Q: Which surface of the target does this nanobody cover?

A: It covers a patch of strands and loops, with a little helix, on the tRNA-binding domain of the phenylalanine--tRNA ligase beta subunit from Sodalis glossinidius. All structures and outcomes here are computed predictions, so experiments might show something different.

Q: Here is the target: AGRFTGVVVGRVVECRQHSNADKLRVTKVDVGGERLLDIVCGAPNCRAGLRVAVAMLGAVLPGDFKIKVAKLRGEPSEGMLCSFSELGITGDHDGIIELPAEAPIGQDIR

And the starting nanobody, numbered sequentially rather than by an antibody scheme: EVQLQESGGGLVQAGGSLRLSCAASGRTSIIFIVGWFRQAPGKEREFVAEIIWRLDVTYYADSVKGRFTISRDNAKNTVYLQMNSLKPEDTAVYYCAAVVNSDDKYAYWGQGTQVTVSS

Predicted structure:
């Protein structure tokens, strides 16, 4: 895998269509902390129940891409649900990574 | 560390079309959003369109919806603005701009390209 830090297993608890951007989804994601994270996602396969690779605040993805808190079209986002390409894994992969249902929430995926 | 260069501006009659290009160079791996803005003489710069680079998700100002299309060519690190059904009120200097990392502020700006739509 490419060089990255700060990516853990999460579970999408809620996923709704963004009120102002048809292709964006507003999610609440469980990464094993005391609260759910608010994360905006644009992947068509994003849905409640999915185990995902979550780039946390302060994560650094390949190419020195840094994860910061932001508002995307008015909705807060404090992480990123990663695709294979975002983690430097080559290939023609659509959408965000779907991890096995038993993947342990909060564990570093490396 | 990101450089942006617009091209494709010019003079066109109302009802016509132009395609603007925004070529990105430098540390293009950190580009998150590319947007187009425009500024007419004596007016404030206004948002036109944006594409979330990593997600291929687009958004448009109401004044241009249905007439303008933003797209990208990842192989060339280039974003396009296809402008159809142009109106005199579209006359402005058009700027491309980039948000880097997962930020929400446009930090890098091109120098602009003039679009003039005659009636």
């Amino acid at each position: 895998a490419g060089r990255f830090t700060g990516v853990v297993v999460g579970r999408v608890v809620e996923c709704r269509q963004h009120s102002n951007a048809d292709k964006l989804r507003v999610t609440k994601v469980d990464v094993g902390g005391e609260r759910l994270l608010d994360i905006v996602c644009g992947a068509p396969n994003c849905r409640a129940g999915l185990r995902v690779a979550v780039a946390m605040l302060g994560a650094v993805l390949p190419g020195d891409f840094k994860i910061k808190v932001a508002k995307l079209r008015g909705e807060p986002s404090e992480g990123m649900l990663c695709s294979f390409s975002e983690l430097g894994i080559t290939g023609d992969h659509d959408g965000i990574i779907e991890l096995p249902a038993e993947a342990p929430i909060g564990q570093d995926i490396r | 560390e990101v450089q942006l260069q617009e091209s494709g501006g010019g003079l066109v009659q109302a009802g016509g079309s132009l395609r603007l290009s925004c070529a990105a160079s430098g540390r293009t791996s950190i580009i998150f959003i590319v947007g187009w803005f425009r500024q007419a003489p004596g007016k404030e710069r206004e948002f036109v369109a944006e594409i979330i680079w990593r997600l291929d998700v687009t958004y448009y100002a109401d004044s241009v919806k249905g007439r303008f299309t933003i797209s990208r060519d990842n192989a060339k690190n280039t974003v396009y603005l296809q402008m159809n059904s142009l109106k005199p009120e579209d006359t402005a200097v058009y700027y491309c701009a980039a948000v880097v990392n997962s930020d929400d502020k446009y930090a890098y700006w091109g120098q602009g390209t003039q679009v003039t739509v005659s009636s």

What does the nanobody mutation D104→M do?

A: D104, in CDR3, rests against target A70 and hydrogen-bonds to the backbone of K71. The mutant is predicted to bind far more weakly, so D104 stays. It cannot be placed reliably on the target, perhaps because methionine's side chain cannot replace that bond.

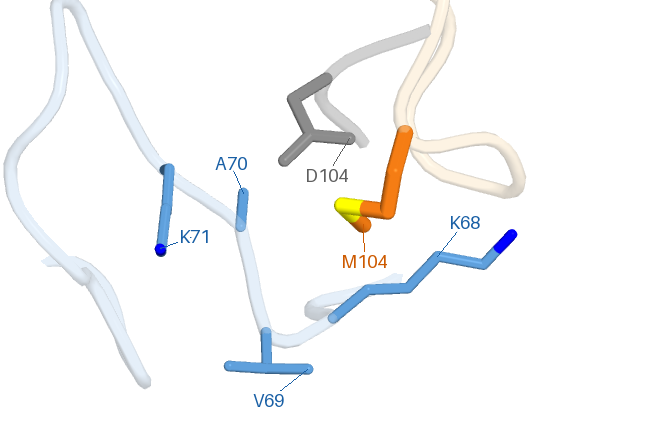
D104→M overlaid on the earlier pose near target A70 and K71, with the old side chain gray, the new one orange and target residues blue. In every panel, a dashed line is a polar contact in that particular model; the text goes by what most predictions agree on, which may be fewer bonds.

Q: What about I30→L, F32→H and D104→S?

A: In CDR1, I30 grazes target G63 to F65 and F32 meets F65 and L72, while D104 holds the target's K71 backbone. Predicted binding is greatly reduced, with no dependable pose. Polar histidine may suit the hydrophobic patch poorly, but the effects cannot be separated.

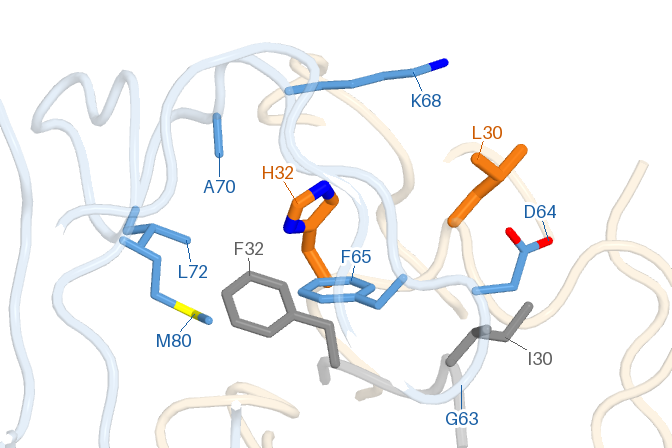
F32→H and I30→L near target G63, F65 and L72.

Q: And V57→S with N101→D?

A: V57, in CDR2, touches target K23 and L24; N101, in CDR3, hydrogen-bonds to the target's K66 backbone. This mutant comes out ahead in the prediction and becomes the best design so far. S57 keeps the L24 contact and hydrogen-bonds to target R73, while D101 keeps the backbone bond and adds a salt bridge to target K68. Both plausibly suit these basic neighbours, though neither is tested alone.

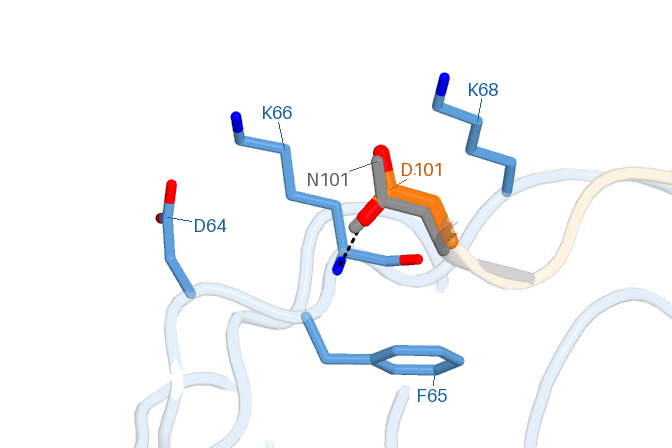
N101→D beside target K66 and K68.

Q: From there, what do S102→P and D104→R do?

A: S102 touches target F65 and I67 and pairs backbone to backbone with K66; D104 lies against target A70. Predicted binding is sharply reduced, and the pose is uncertain. Proline lacks a backbone NH for pairing, and arginine may be repelled by nearby target lysines.

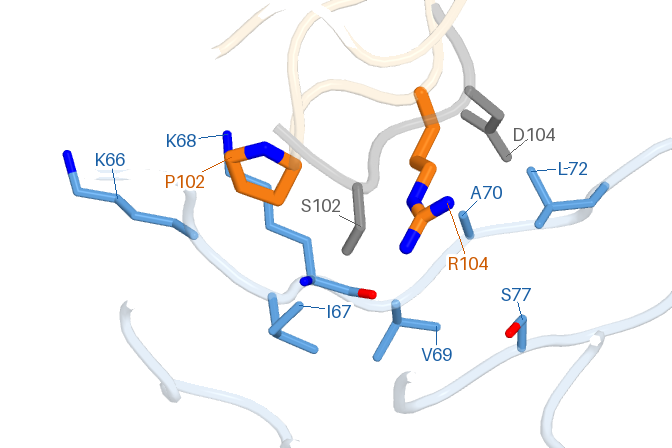
S102→P and D104→R overlaid on the earlier pose near target K66 to A70.

Q: How about S29→Q, Y59→D and S102→Q?

A: S29 hydrogen-bonds to the target's G63 backbone, Y59 leans on target R73, and S102 pairs with target K66. The mutant comes out far behind in the prediction. D59 still meets R73, but the G63 bond and K66 pairing disappear, and neighbouring CDR3 residues lose contacts, suggesting a loosened loop.

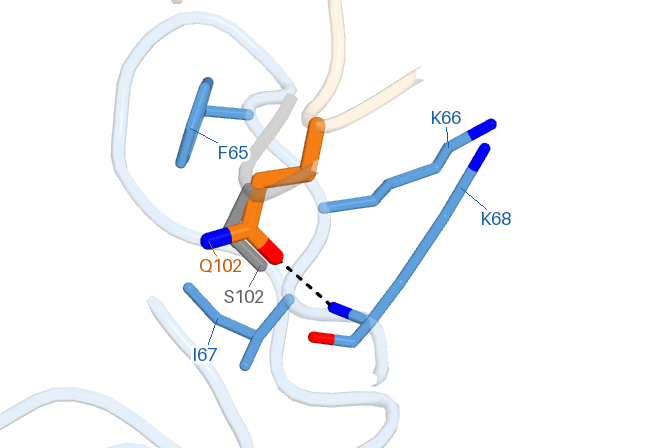
S102→Q beside target F65 to K68.

Q: And S29→H with D104→E?

A: Both original side chains bond to target backbone, at G63 and K71 respectively. The mutant is predicted to bind much more weakly, and no clear placement emerges. Glutamate keeps the charge, so its length may matter, or histidine may be responsible.

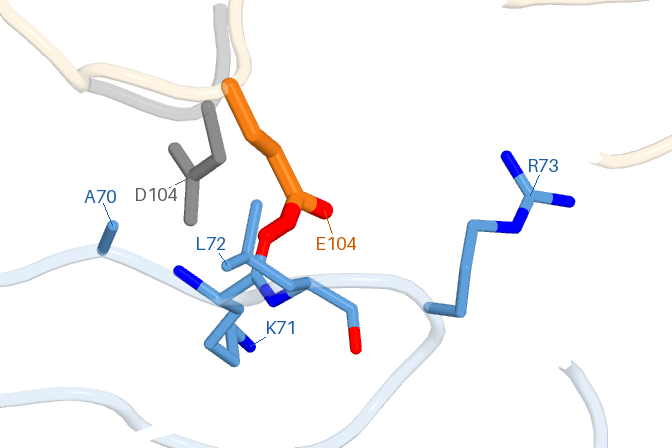
D104→E near target A70 to R73.

Q: What does S102→H do alone?

A: Serine sits against target F65 and I67, bonding to the backbone of K66 and K68. Predicted binding is improved, making this the best design so far. Histidine keeps those contacts, extends the backbone pairing to K68, and hydrogen-bonds to target S77 and the G79 backbone. Its flat, polar ring apparently bridges two stretches of the target.

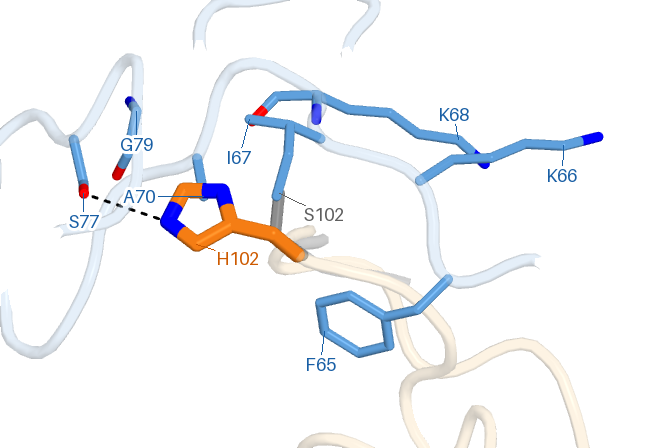
S102→H among target F65, I67, S77 and G79.

Q: What about L55→V, S57→T and D103→E?

A: L55 and S57 touch target L24, L55 also reaches target G42, and D103 forms a salt bridge with target K68. Predicted binding is greatly reduced, leaving no trustworthy pose. These conservative swaps may spoil a fit that depends on length and branching.

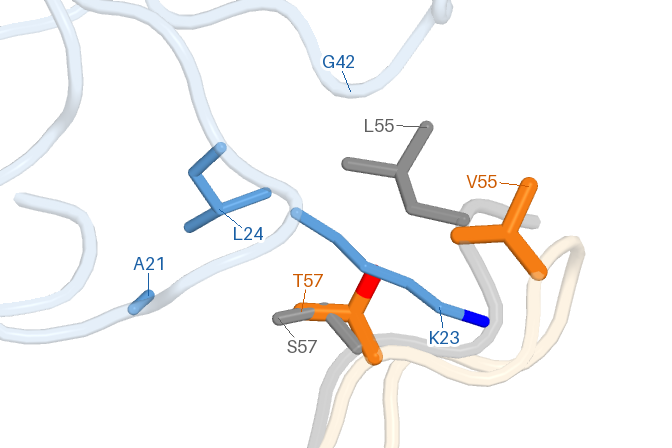
L55→V and S57→T overlaid on the earlier pose near target L24 and G42.

Q: And H102→M with K105→N?

A: H102 links the target's K66 stretch to S77 and G79, while K105, also in CDR3, has no lasting contact. The pair falls far behind in the prediction. M102 still touches target F65 and I67, but histidine's hydrogen bonds vanish, which is the likely cause.

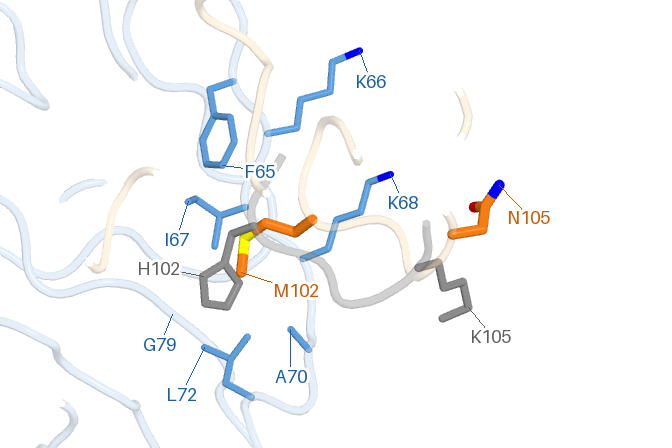
H102→M and K105→N with target F65, I67 and G79.

Q: How do F32→Y, I33→V and R54→I fare?

A: F32 contacts target F65 and L72, and I33 brushes the latter. R54 lies against F65 and forms a salt bridge with target E86. The mutant is predicted to bind far more weakly. Its placement is unclear, though losing the salt bridge could contribute.

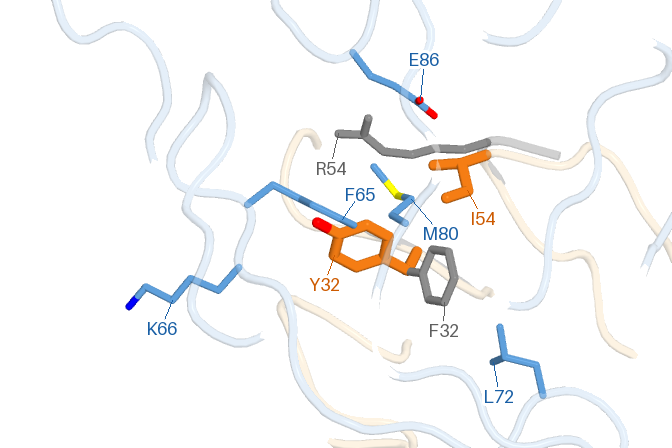
R54→I and F32→Y overlaid on the earlier pose near target F65, L72 and E86.

Q: What about Y59→R by itself?

A: This CDR2 tyrosine rests against target R73. Predicted binding is greatly reduced, and the complex has no settled arrangement. An aromatic ring can sit favorably against arginine, whereas another arginine probably repels it.

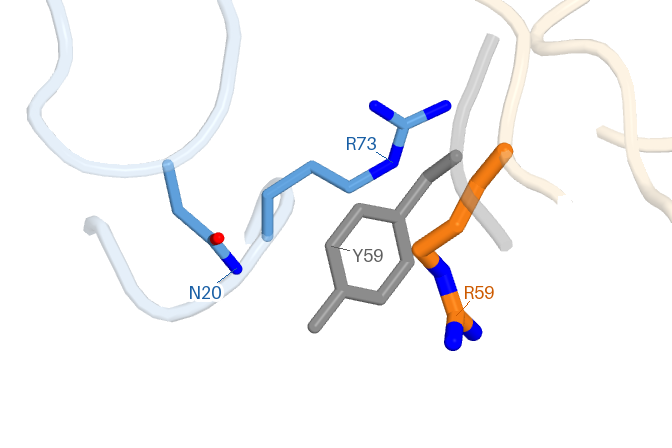
Y59→R near target N20 and R73.

Q: And K105→N alone?

A: K105 makes no steady contact. Predicted binding is essentially unchanged, and lysine stays. Asparagine makes no steady contact either, which points to H102→M as the problem in the earlier pair.

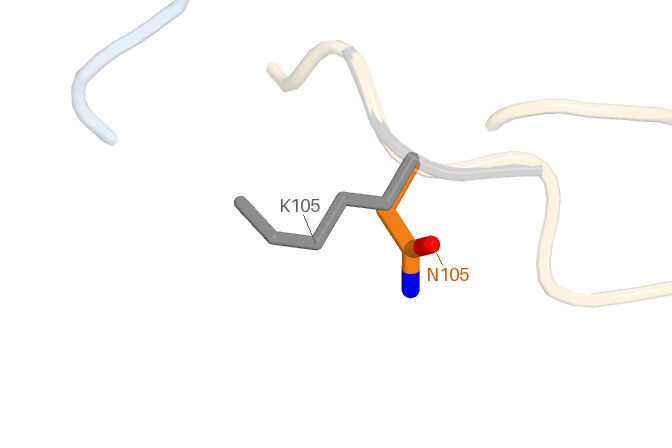
K105→N, with no target residue close enough to draw.

Q: What do I30→T, W53→L and D56→N do?

A: I30 now contacts target F65, W53 has no regular partner, and the backbone of D56 bonds to target K23. The mutant is predicted to bind more tightly and becomes the best design so far. T30 and N56 only skim the target, and L53 has no steady contact. Binder S29 and R54 regain contacts with target G63 and M80 that lapsed with S102→H, but the contacts do not clearly explain the gain.

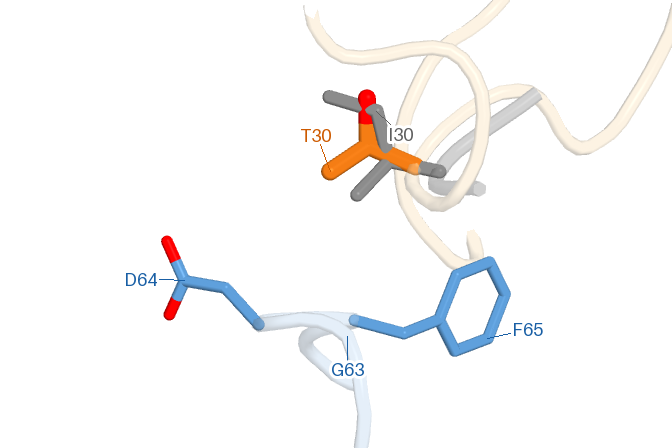
I30→T near target G63, D64 and F65.

Q: How about T30→S, D101→N and H102→Q?

A: T30 grazes the target around G63, D101 pairs with the charge of target K68, and H102 reaches target S77 and G79. The mutant comes out far behind in the prediction. S30 and N101 make only glancing contact, and Q102 keeps just F65 and a bond to the K68 backbone. Binder D103 gains a salt bridge to K68, apparently too little compensation.

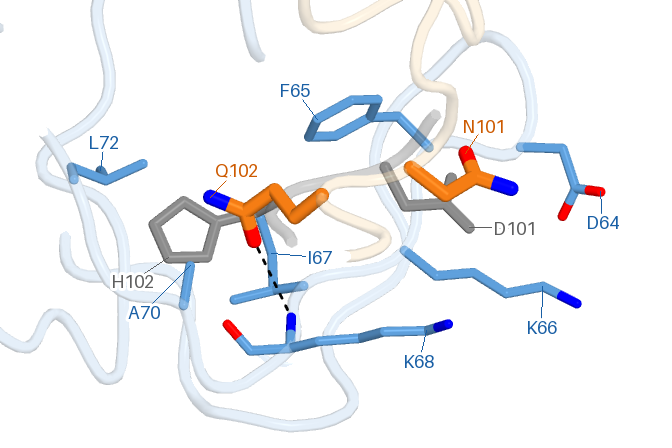
H102→Q and D101→N beside target F65 to K68.

Q: And T30→H, H102→Y and D104→W?

A: T30 makes light contact, while H102 and D104 hydrogen-bond along the target from K66 to K71. Predicted binding is sharply reduced, without a reliable pose. The larger rings may crowd this stretch.

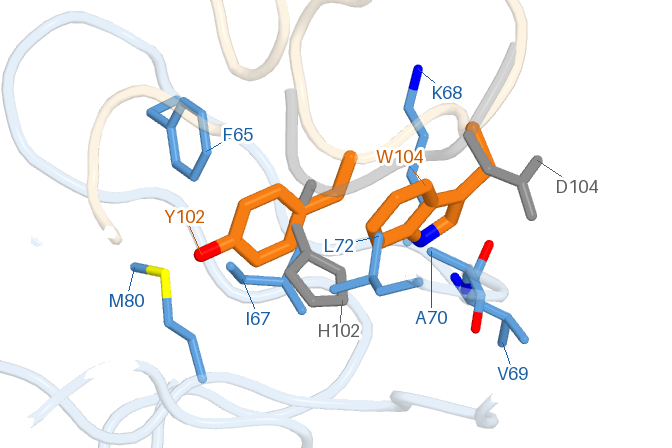
H102→Y and D104→W overlaid on the earlier pose near target I67, A70 and M80.

Q: What about L55→Q, Y59→R and D101→G?

A: L55 meets target L24 and G42, Y59 meets target R73, and D101 holds target K66 and K68. The mutant is predicted to bind much more weakly, and its contacts are unresolved. Y59→R is damaging alone, so this says little about the others.

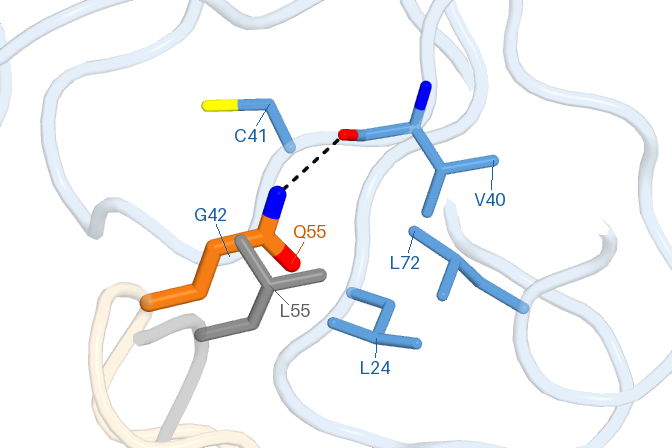
L55→Q near target L24 and G42.

Q: And S29→A, L55→G and S57→N?

A: S29 bonds to target G63, while L55 and S57 lie against target L24. Predicted binding is greatly reduced, with no convincing placement. Removing serine's hydroxyl at 29 and leucine's bulk at 55 could both cost contact.

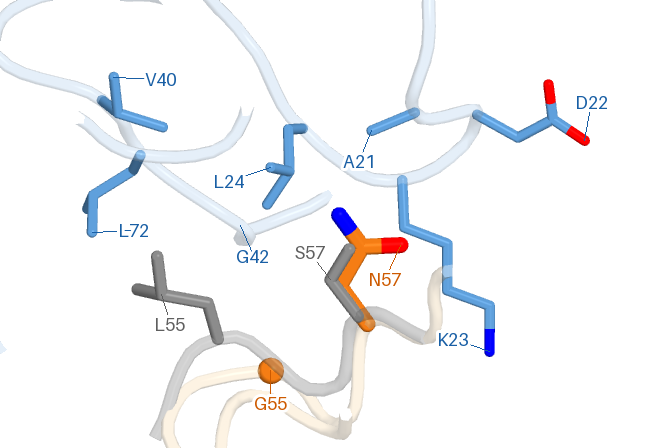
L55→G and S57→N overlaid on the earlier pose near target K23, L24 and G42.

Q: How do S29→Y and D101→L fare?

A: The original residues bond to the target backbone at G63 and K66, and D101 also attracts target K68. The pair lands far behind in the prediction. The pose is uncertain, but bulkier, less polar replacements probably disrupt those interactions.

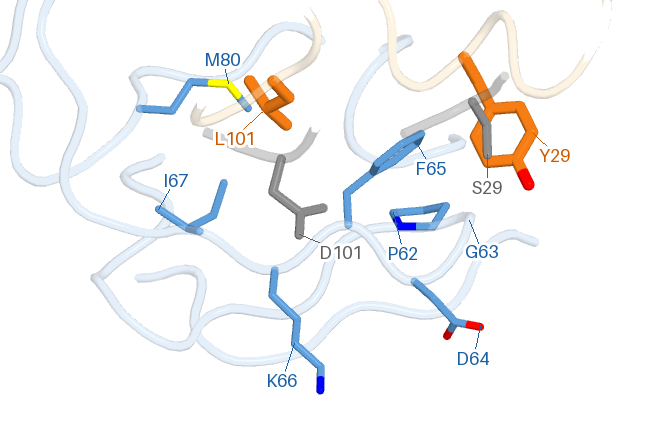
D101→L and S29→Y near target G63 to K66.

Q: What about R27→I, Y59→N and D101→E?

A: R27 and D101 form salt bridges with target D64 and K68 respectively, and Y59 touches target R73. The mutant is predicted to bind far more weakly and cannot be positioned with confidence. The lost charge, lost ring or longer acid could each contribute.

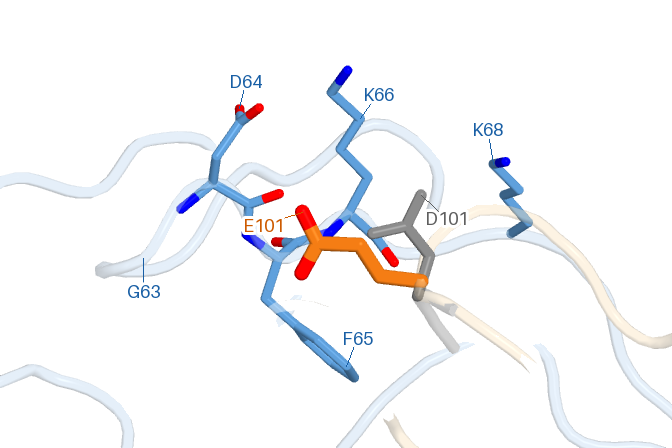
D101→E overlaid on the earlier pose near target K66 and K68.

Q: Which design is best overall?

A: It carries I30→T, W53→L, D56→N, V57→S, N101→D and S102→H. Its interface is confidently modelled, and it comes out far ahead of the start in the prediction.

Its sequence is: EVQLQESGGGLVQAGGSLRLSCAASGRTSTIFIVGWFRQAPGKEREFVAEIILRLNSTYYADSVKGRFTISRDNAKNTVYLQMNSLKPEDTAVYYCAAVVDHDDKYAYWGQGTQVTVSS

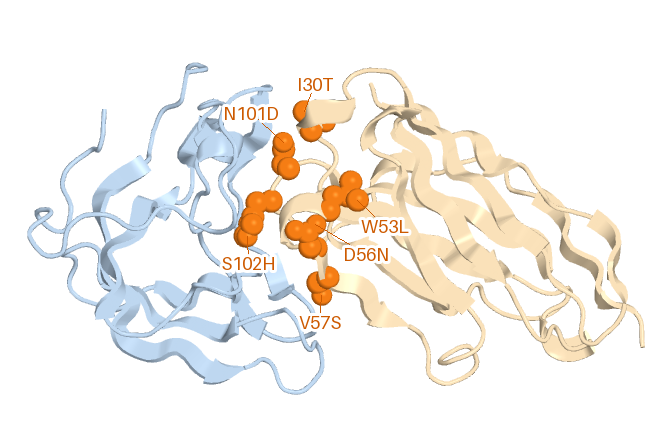
The final complex, with the target pale blue, the binder pale orange and side chains that differ from the start as orange spheres.

Q: What does this target want from a binder?

A: The predictions favor a CDR3 that hydrogen-bonds along the target backbone from K66 to K71. Histidine at binder position 102 has the clearest support, reaching across to target S77 and G79. Around it they favor aspartates: D101 and D103 near target K68, and D104 at the target's K71 backbone.

Elsewhere, the favored design sets hydrophobic F32 against target F65 and L72, and L55 and small S57 against target L24. Binder E50 and Y59 meet target R73, binder R27 and R54 pair with target D64 and E86, and binder S29 bonds to target G63. Most of these preferences are tentative, resting on modelled contacts or combined mutations.

The predictions argue most directly against arginine at 59 and methionine at 102 or 104. More broadly, they favor keeping the short polar side chains that bond to target backbone, and caution even with conservative swaps at contact positions.